# Fitting a nanobody to an aromatic and charged site on a DUF192 protein

The site on this DUF192 domain-containing protein, from the Microgenomates group, posed a mixed chemical problem. Aromatic rings that invite hydrophobic packing lay beside charged side chains and exposed backbone that need polar partners. The binder was a 116-residue nanobody. Every structure and outcome described here was computed, and none came from experiment.

Target sequence: MGRETSVVRVGQKVIEVEVARTQQEHERGLSKRMKLPPENGMFFVFTDRGQYSFWMKDMMFPLDFIWIDGDKVVEITQDVPFPETGKNITTVTPAMPIDKVIEVNGGFINSANIHIGDKFEVLN

Starting nanobody: EVQLVESGGGLVQAGGSLGLSCSASGLTVSKYIMGWYRQAPGKQREFVARIFHDGTINYADTVKGRFTISRDNAKNTVYLQMNSLKPEDTAVYYCSSFAYGSLEYWGQGTLVTVSS

Predicted starting complex, target first:
Amino acid sequence: MGRETSVVRVGQKVIEVEVARTQQEHERGLSKRMKLPPENGMFFVFTDRGQYSFWMKDMMFPLDFIWIDGDKVVEITQDVPFPETGKNITTVTPAMPIDKVIEVNGGFINSANIHIGDKFEVLN
Amino acid sequence: EVQLVESGGGLVQAGGSLGLSCSASGLTVSKYIMGWYRQAPGKQREFVARIFHDGTINYADTVKGRFTISRDNAKNTVYLQMNSLKPEDTAVYYCSSFAYGSLEYWGQGTLVTVSS
Repeated sequence: MGRETSVVRVGQKVIEVEVARTQQEHERGLSKRMKLPPENGMFFVFTDRGQYSFWMKDMMFPLDFIWIDGDKVVEITQDVPFPETGKNITTVTPAMPIDKVIEVNGGFINSANIHIGDKFEVLN
Repeated sequence: EVQLVESGGGLVQAGGSLGLSCSASGLTVSKYIMGWYRQAPGKQREFVARIFHDGTINYADTVKGRFTISRDNAKNTVYLQMNSLKPEDTAVYYCSSFAYGSLEYWGQGTLVTVSS
């Protein structure tokens, strides 16, 4: 299972990420994983700006979403719940067009002090 | 090119039933989330029902027990059976679809009018 990895910075926070560029890689996401290590994330990269949709199906922990357009955070979605028996499965779509998104553990945005307007850059 | 085409809309009396269809091309319905949304005049579009790749189904609370989403993979078609219709169900009904980390695709809609 060869997987592209990278290191990114959002505001002042460094995140180690697995990178998903193709639709096939997008579809693999984080589903069915038992955990995501602290300071780790999944980084989705899109060729075109748009409002790309995600879901929490088969997720086993909550996620935060950091929505990026160019080199800036333009939107954040925090504490998206993973599925519970008897409840609808959450889907997530940004309100703004974006070209990148980072999925991290739920609570990460708050603990890392990440805000809309923060700079985004790829370090390696 | 992805196309979603809704059909089956029309005029029905309160308490009646109506079945909607969404025919898909350019995508395989068994690989995508397929959903129904509706928009009444002057209101925001609202979620109605959704079926996931593995057959898991979600409904809006306002339609639970009255509406049933289903799909026929061989015909690449998704259905919405609407029973016990009420005037407040009057809306344009839209079929939608997306894969994980993809754009959402939308049909042009089919009008359902429920008369009192």

Numbering runs sequentially along each chain and follows no antibody scheme. Each round mutated the working design, the best one so far, and was compared with it.

## Round 1: positions 100 and 101

With Y to F at position 100 and G to V at position 101, the binder was predicted to grip the target far less tightly. In CDR3, Y100 had packed among target E27, F44, F54 and W55 and hydrogen-bonded to target E103, while G101's backbone bonded to target H26 and S53. The variant had no reliable pose, so the missing hydroxyl and the added branching could not be assessed separately.

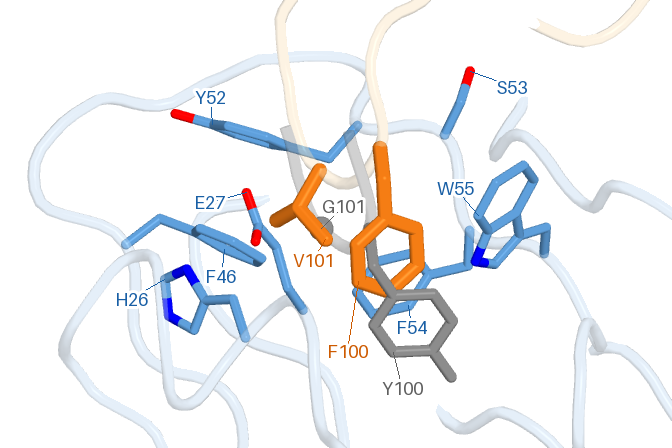
Y to F at position 100 and G to V at position 101 near target H26, F54 and W55, with old side chains gray, new ones orange and target residues blue. The close-ups each come from a single predicted structure, whose polar contacts are dashed; some don't hold up in repeat predictions, and the text doesn't count them.

## Round 2: positions 52 and 103

F to L at position 52 with L to Y at position 103 fell far below the working design in predicted binding. Binder F52, in CDR2, had rested on target W55, K57 and I89, and binder L103, in CDR3, on target G50 and Y52. No dependable complex emerged to show whether removing one ring or adding the other mattered more.

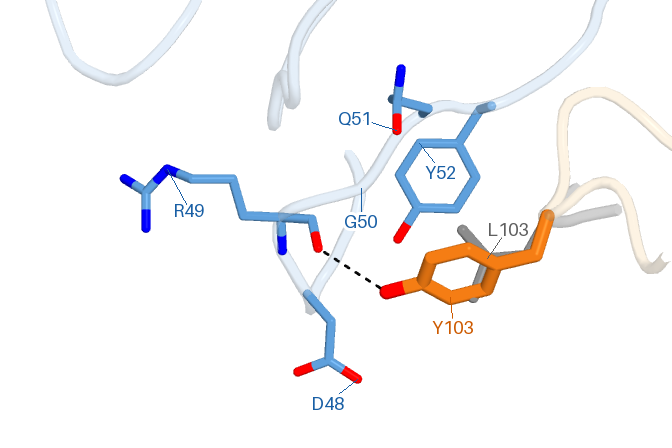
L to Y at position 103, beside target G50, Q51 and Y52.

## Round 3: positions 99 and 100

When A to L at position 99 and Y to R at position 100 were introduced, the complex was predicted to be tighter, and both were kept. A99 had only grazed the target, whereas L99 packed against target Q23 and E27. R100 gave up tyrosine's contact with target F44 but retained packing on E27, F54 and W55, bonded to the backbone of H26 and W55, and formed a salt bridge with target E103.

Arginine plausibly suited this spot because it can lie along aromatic rings while pairing with an acid, although neither mutation was tested alone. Elsewhere, binder H53 gained packing on target W55, and binder D54 no longer lay near the like charge of target D58.

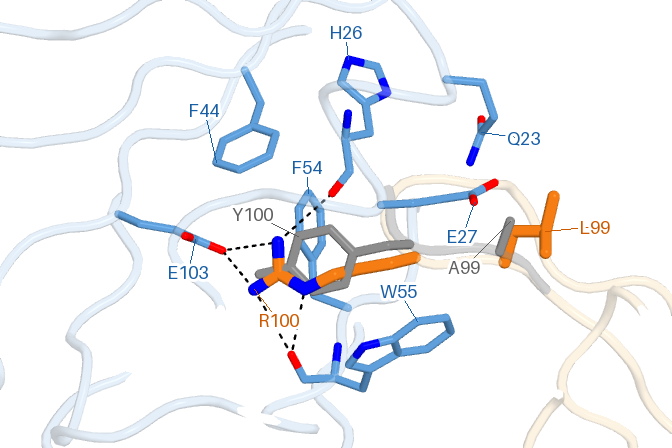
A to L at position 99 and Y to R at position 100, among target Q23, E27, W55 and E103.

## Round 4: positions 58 and 98

N to Y at position 58 and F to L at position 98 sent predicted binding sharply down. Binder Y58 packed on target K87 and N88 but lacked asparagine's hydrogen bond to the I89 backbone. L98 still touched target S53, W55 and T91, as F98 had. Despite new contacts from binder F47 and R50, binder F52 left target W55 and binder Y59 lost its backbone bond to N88, suggesting a shift in CDR2.

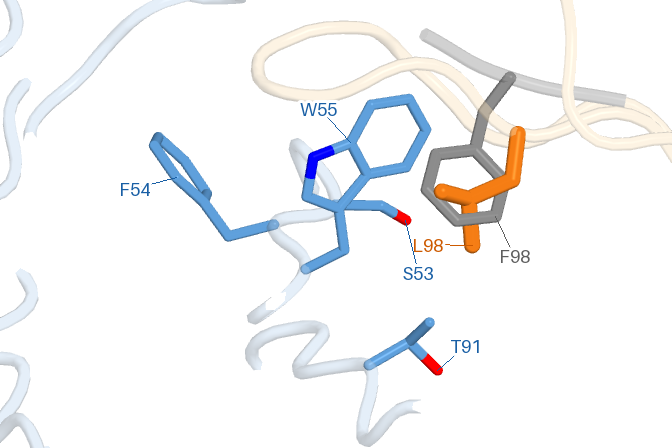
F to L at position 98, against target S53, W55 and T91.

## Round 5: positions 98 and 103

The binder carrying F to Y at position 98 and L to F at position 103 was expected to hold the target much more loosely. F98 had packed on target S53, W55 and T91, and L103 on target G50, Q51 and Y52. Either larger side chain might have crowded its site, but no credible pose was available to check.

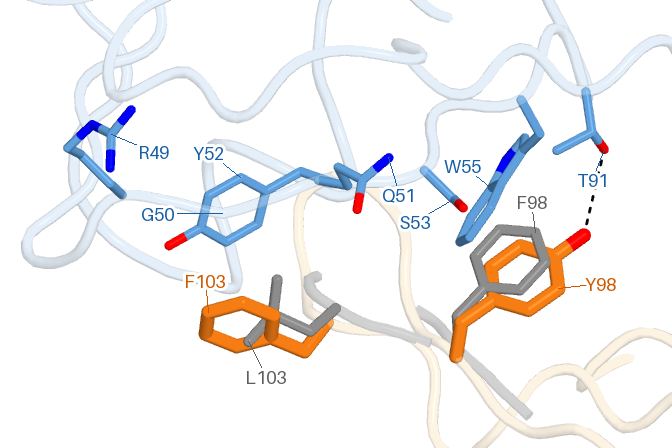
F to Y at position 98 and L to F at position 103, near target Y52, S53 and W55.

## Round 6: positions 98 and 99

F to L at position 98 with G replacing L at position 99 greatly underperformed the working design in predicted binding. The pair removed the ring against target W55 and the side chain against target Q23 and E27. Reduced packing and a more flexible CDR3 were possible causes, though the variant could not be placed with confidence.

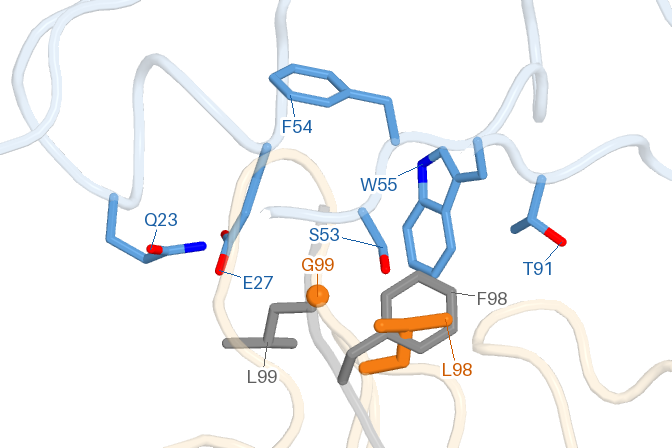
F to L at position 98 and L to G at position 99, near target Q23, E27 and W55.

## Round 7: positions 59 and 101

With Y to L at position 59 and G to A at position 101, the modelled complex was weaker. Both residues kept their backbone bonds, to target N88 and S53 respectively. The new methyl of A101 met target H26, F46 and F54, while binder L99 lost contact with target E27. The methyl may have displaced the loop, but a cost from position 59 could not be excluded.

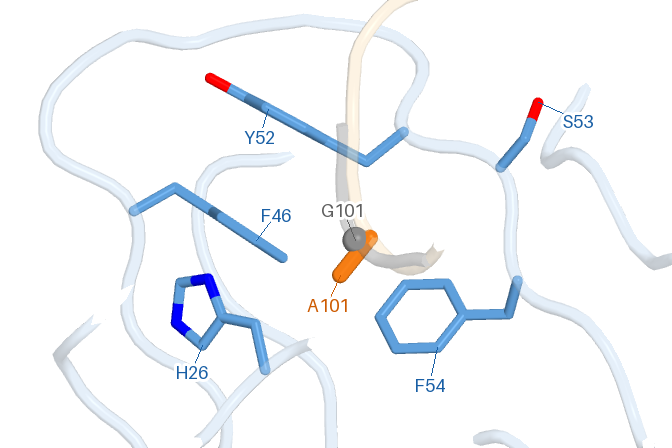
G to A at position 101, facing target H26, F46 and F54.

## Round 8: positions 54 and 100

D to E at position 54 and R to W at position 100 lowered predicted binding steeply. Binder D54 had formed a salt bridge with target K57, and R100 with target E103. Glutamate preserved the first charge, whereas tryptophan replaced the second with a bulky neutral ring. No trustworthy pose showed how either would sit.

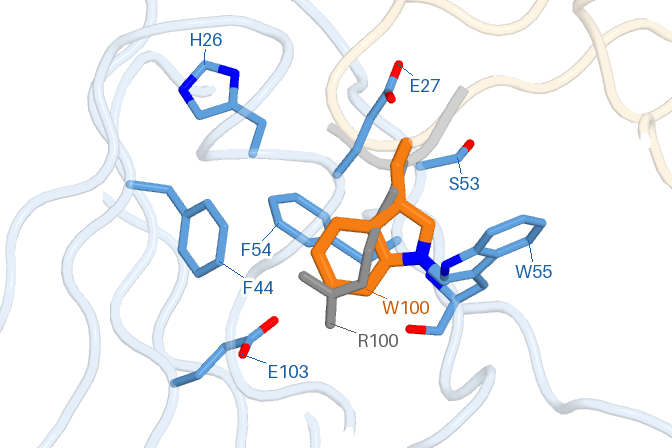
R to W at position 100, near target F54, W55 and E103.

## Round 9: position 54

With D to E at position 54 alone, the binder was predicted to grip less tightly. E54 kept the salt bridge to target K57 and added packing against it, so the contacts did not explain the decline. The longer side chain may have been costlier to hold in place. This milder loss suggested that tryptophan had contributed in round 8.

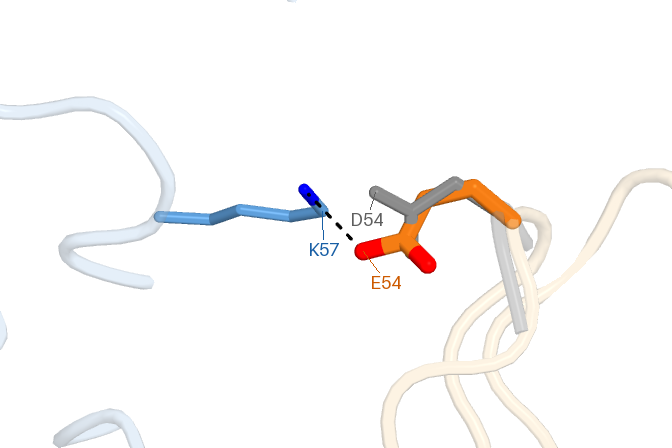
D to E at position 54, beside target K57.

## Round 10: positions 31 and 103

K to R at position 31 with L to V at position 103 outperformed the working design in predicted binding, and both were carried forward. In CDR1, K31 had made no persistent contact, but R31 formed a salt bridge with target E27. V103 retained target Y52 while releasing G50 and Q51, and binder H53 left target W55. Arginine's broad charged tip offered a plausible explanation, though valine's share remained unknown.

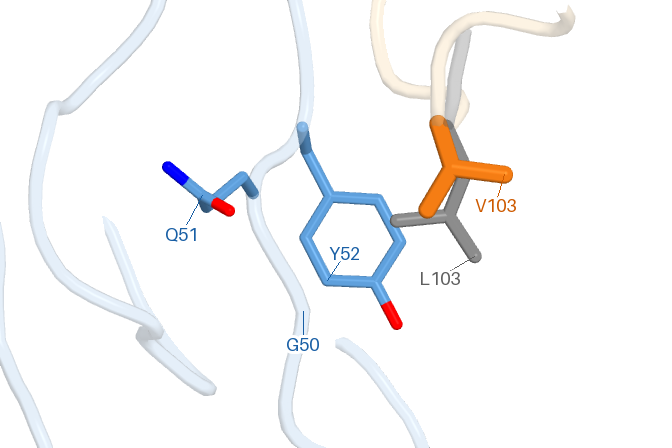
L to V at position 103, beside target G50, Q51 and Y52.

## Round 11: position 98

When F to I at position 98 was introduced, the predicted complex was much weaker. I98 kept target W55 but lost S53 and T91, and binder F52 also came away from W55. New hydrogen bonds from binder R50 and S102 did not compensate. This isolated mutation suggested that the flat ring both covered the site and supported neighboring packing.

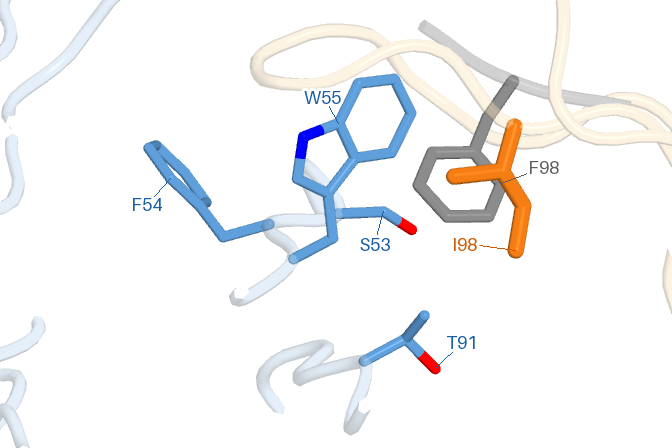
F to I at position 98, near target S53, W55 and T91.

## Round 12: position 50

R to W at position 50 brought predicted binding down. Binder R50, in CDR2, had packed on target T91, whereas W50 found no lasting contact. The rigid ring apparently could not follow the flexible arginine to the target.

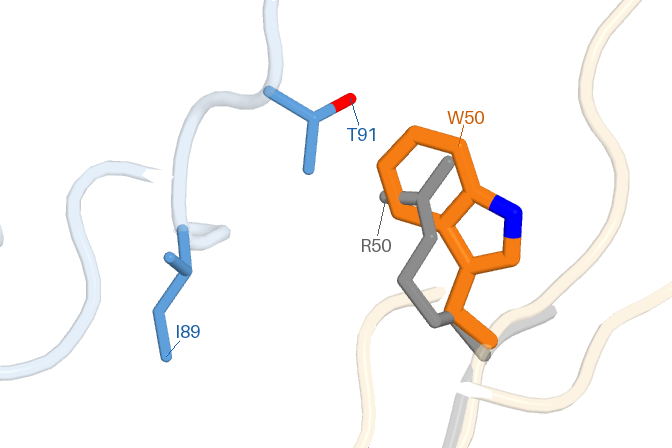
R to W at position 50, near target I89 and T91.

## Round 13: positions 58 and 98

The form with N to V at position 58 and F to L at position 98 was predicted to grip far more weakly. V58 packed on target N88 and I89 but could not replace asparagine's hydrogen bond, while L98 kept phenylalanine's partners. As in round 4, binder R50 lost target T91 and binder Y59 lost N88. Both rounds removed N58 and F98 together, leaving the cause unresolved.

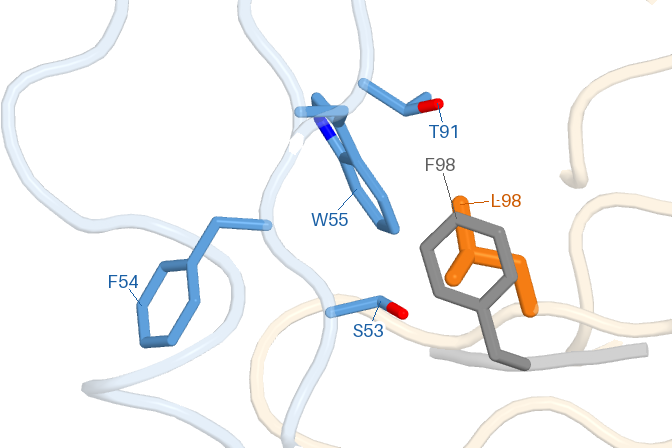
F to L at position 98, with target S53, F54, W55 and T91.

## Round 14: positions 31 and 100

R to N at position 31 with R to Y at position 100 trailed the working design badly in predicted binding, and gave no convincing pose. The mutations removed the charges paired with target E27 and E103. Since the starting design had accommodated Y100, the result probably reflected the combined changes more than any inability of tyrosine to fit.

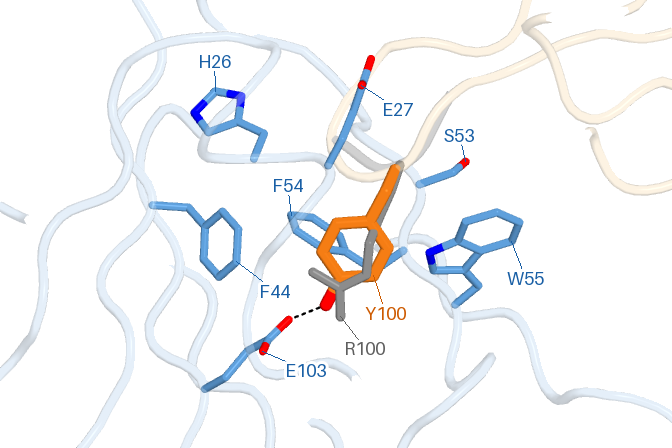
R to Y at position 100, near target E27, W55 and E103.

## Round 15: positions 52 and 98

With F to W at position 52 and F to Y at position 98, the complex was expected to be far weaker. Both phenylalanines had packed on target W55. Enlarging them may have crowded that shared surface, but the pose was too uncertain to tell.

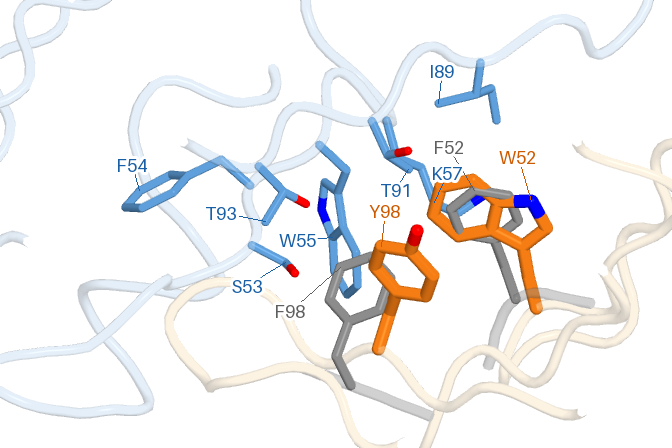
F to W at position 52 and F to Y at position 98, around target W55, I89 and T91.

## Round 16: position 33

I to L at position 33 raised predicted binding and joined the working design. This CDR1 residue packed on target W55 before and after. Binder F98 regained packing on target F54, and binder R50 bonded to the target I89 backbone. Moving the side-chain branch outward may have let these neighbors settle better.

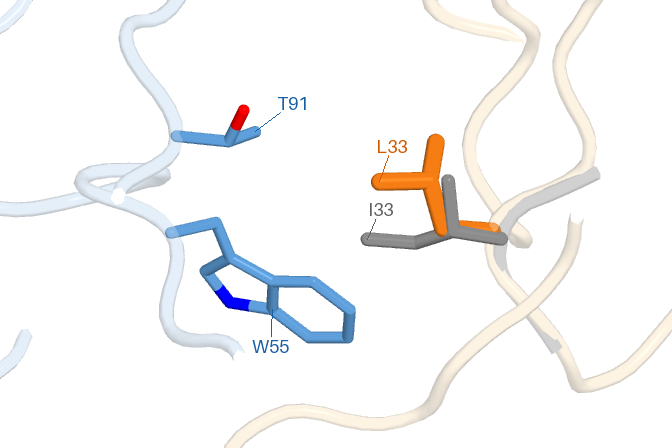
I to L at position 33, beside target W55 and T91.

## Round 17: position 101

With G to S at position 101, the binder was predicted to grip much less tightly. S101 kept the backbone bond to target S53, hydrogen-bonded to H26 and packed on H26, F46 and F54. However, binder F98 lost target F54 and binder L99 lost E27. Together with the alanine and valine variants, this suggested too little room for a side chain.

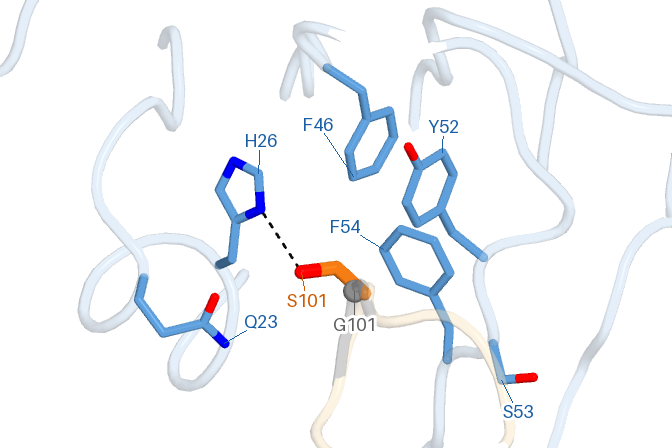
G to S at position 101, facing target H26, F46 and F54.

## What the predictions favored

The best design came from round 16, with a confidently modelled interface and far better predicted binding than the start. It carried R31, L33, L99, R100 and V103.

Final nanobody: EVQLVESGGGLVQAGGSLGLSCSASGLTVSRYLMGWYRQAPGKQREFVARIFHDGTINYADTVKGRFTISRDNAKNTVYLQMNSLKPEDTAVYYCSSFLRGSVEYWGQGTLVTVSS

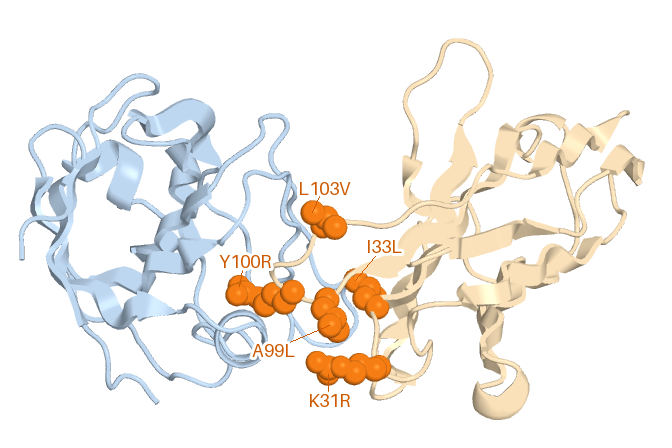
The final complex, with the target pale blue, the binder pale orange and side chains that differ from the start as orange spheres.

The predictions favored surrounding target W55 with binder L33, F52, F98 and R100, and matching nearby charges: binder R31 to target E27, R100 to E103, and D54 to K57. Binder L99 covered target Q23 and E27, and V103 sufficed against target Y52. Support for positions 31, 99, 100 and 103 came only from paired mutations.

The preferred design also satisfied the target's polar groups. Binder G101, S102 and E104 bonded to target S53, binder R50 and N58 to the I89 backbone, and binder Y59 to N88.

The clearest changes to avoid were adding a side chain at binder position 101, replacing F98, lengthening D54 and putting tryptophan at position 50. Extra contacts at a mutated residue were no guarantee of better predicted binding, especially when its neighbors lost theirs.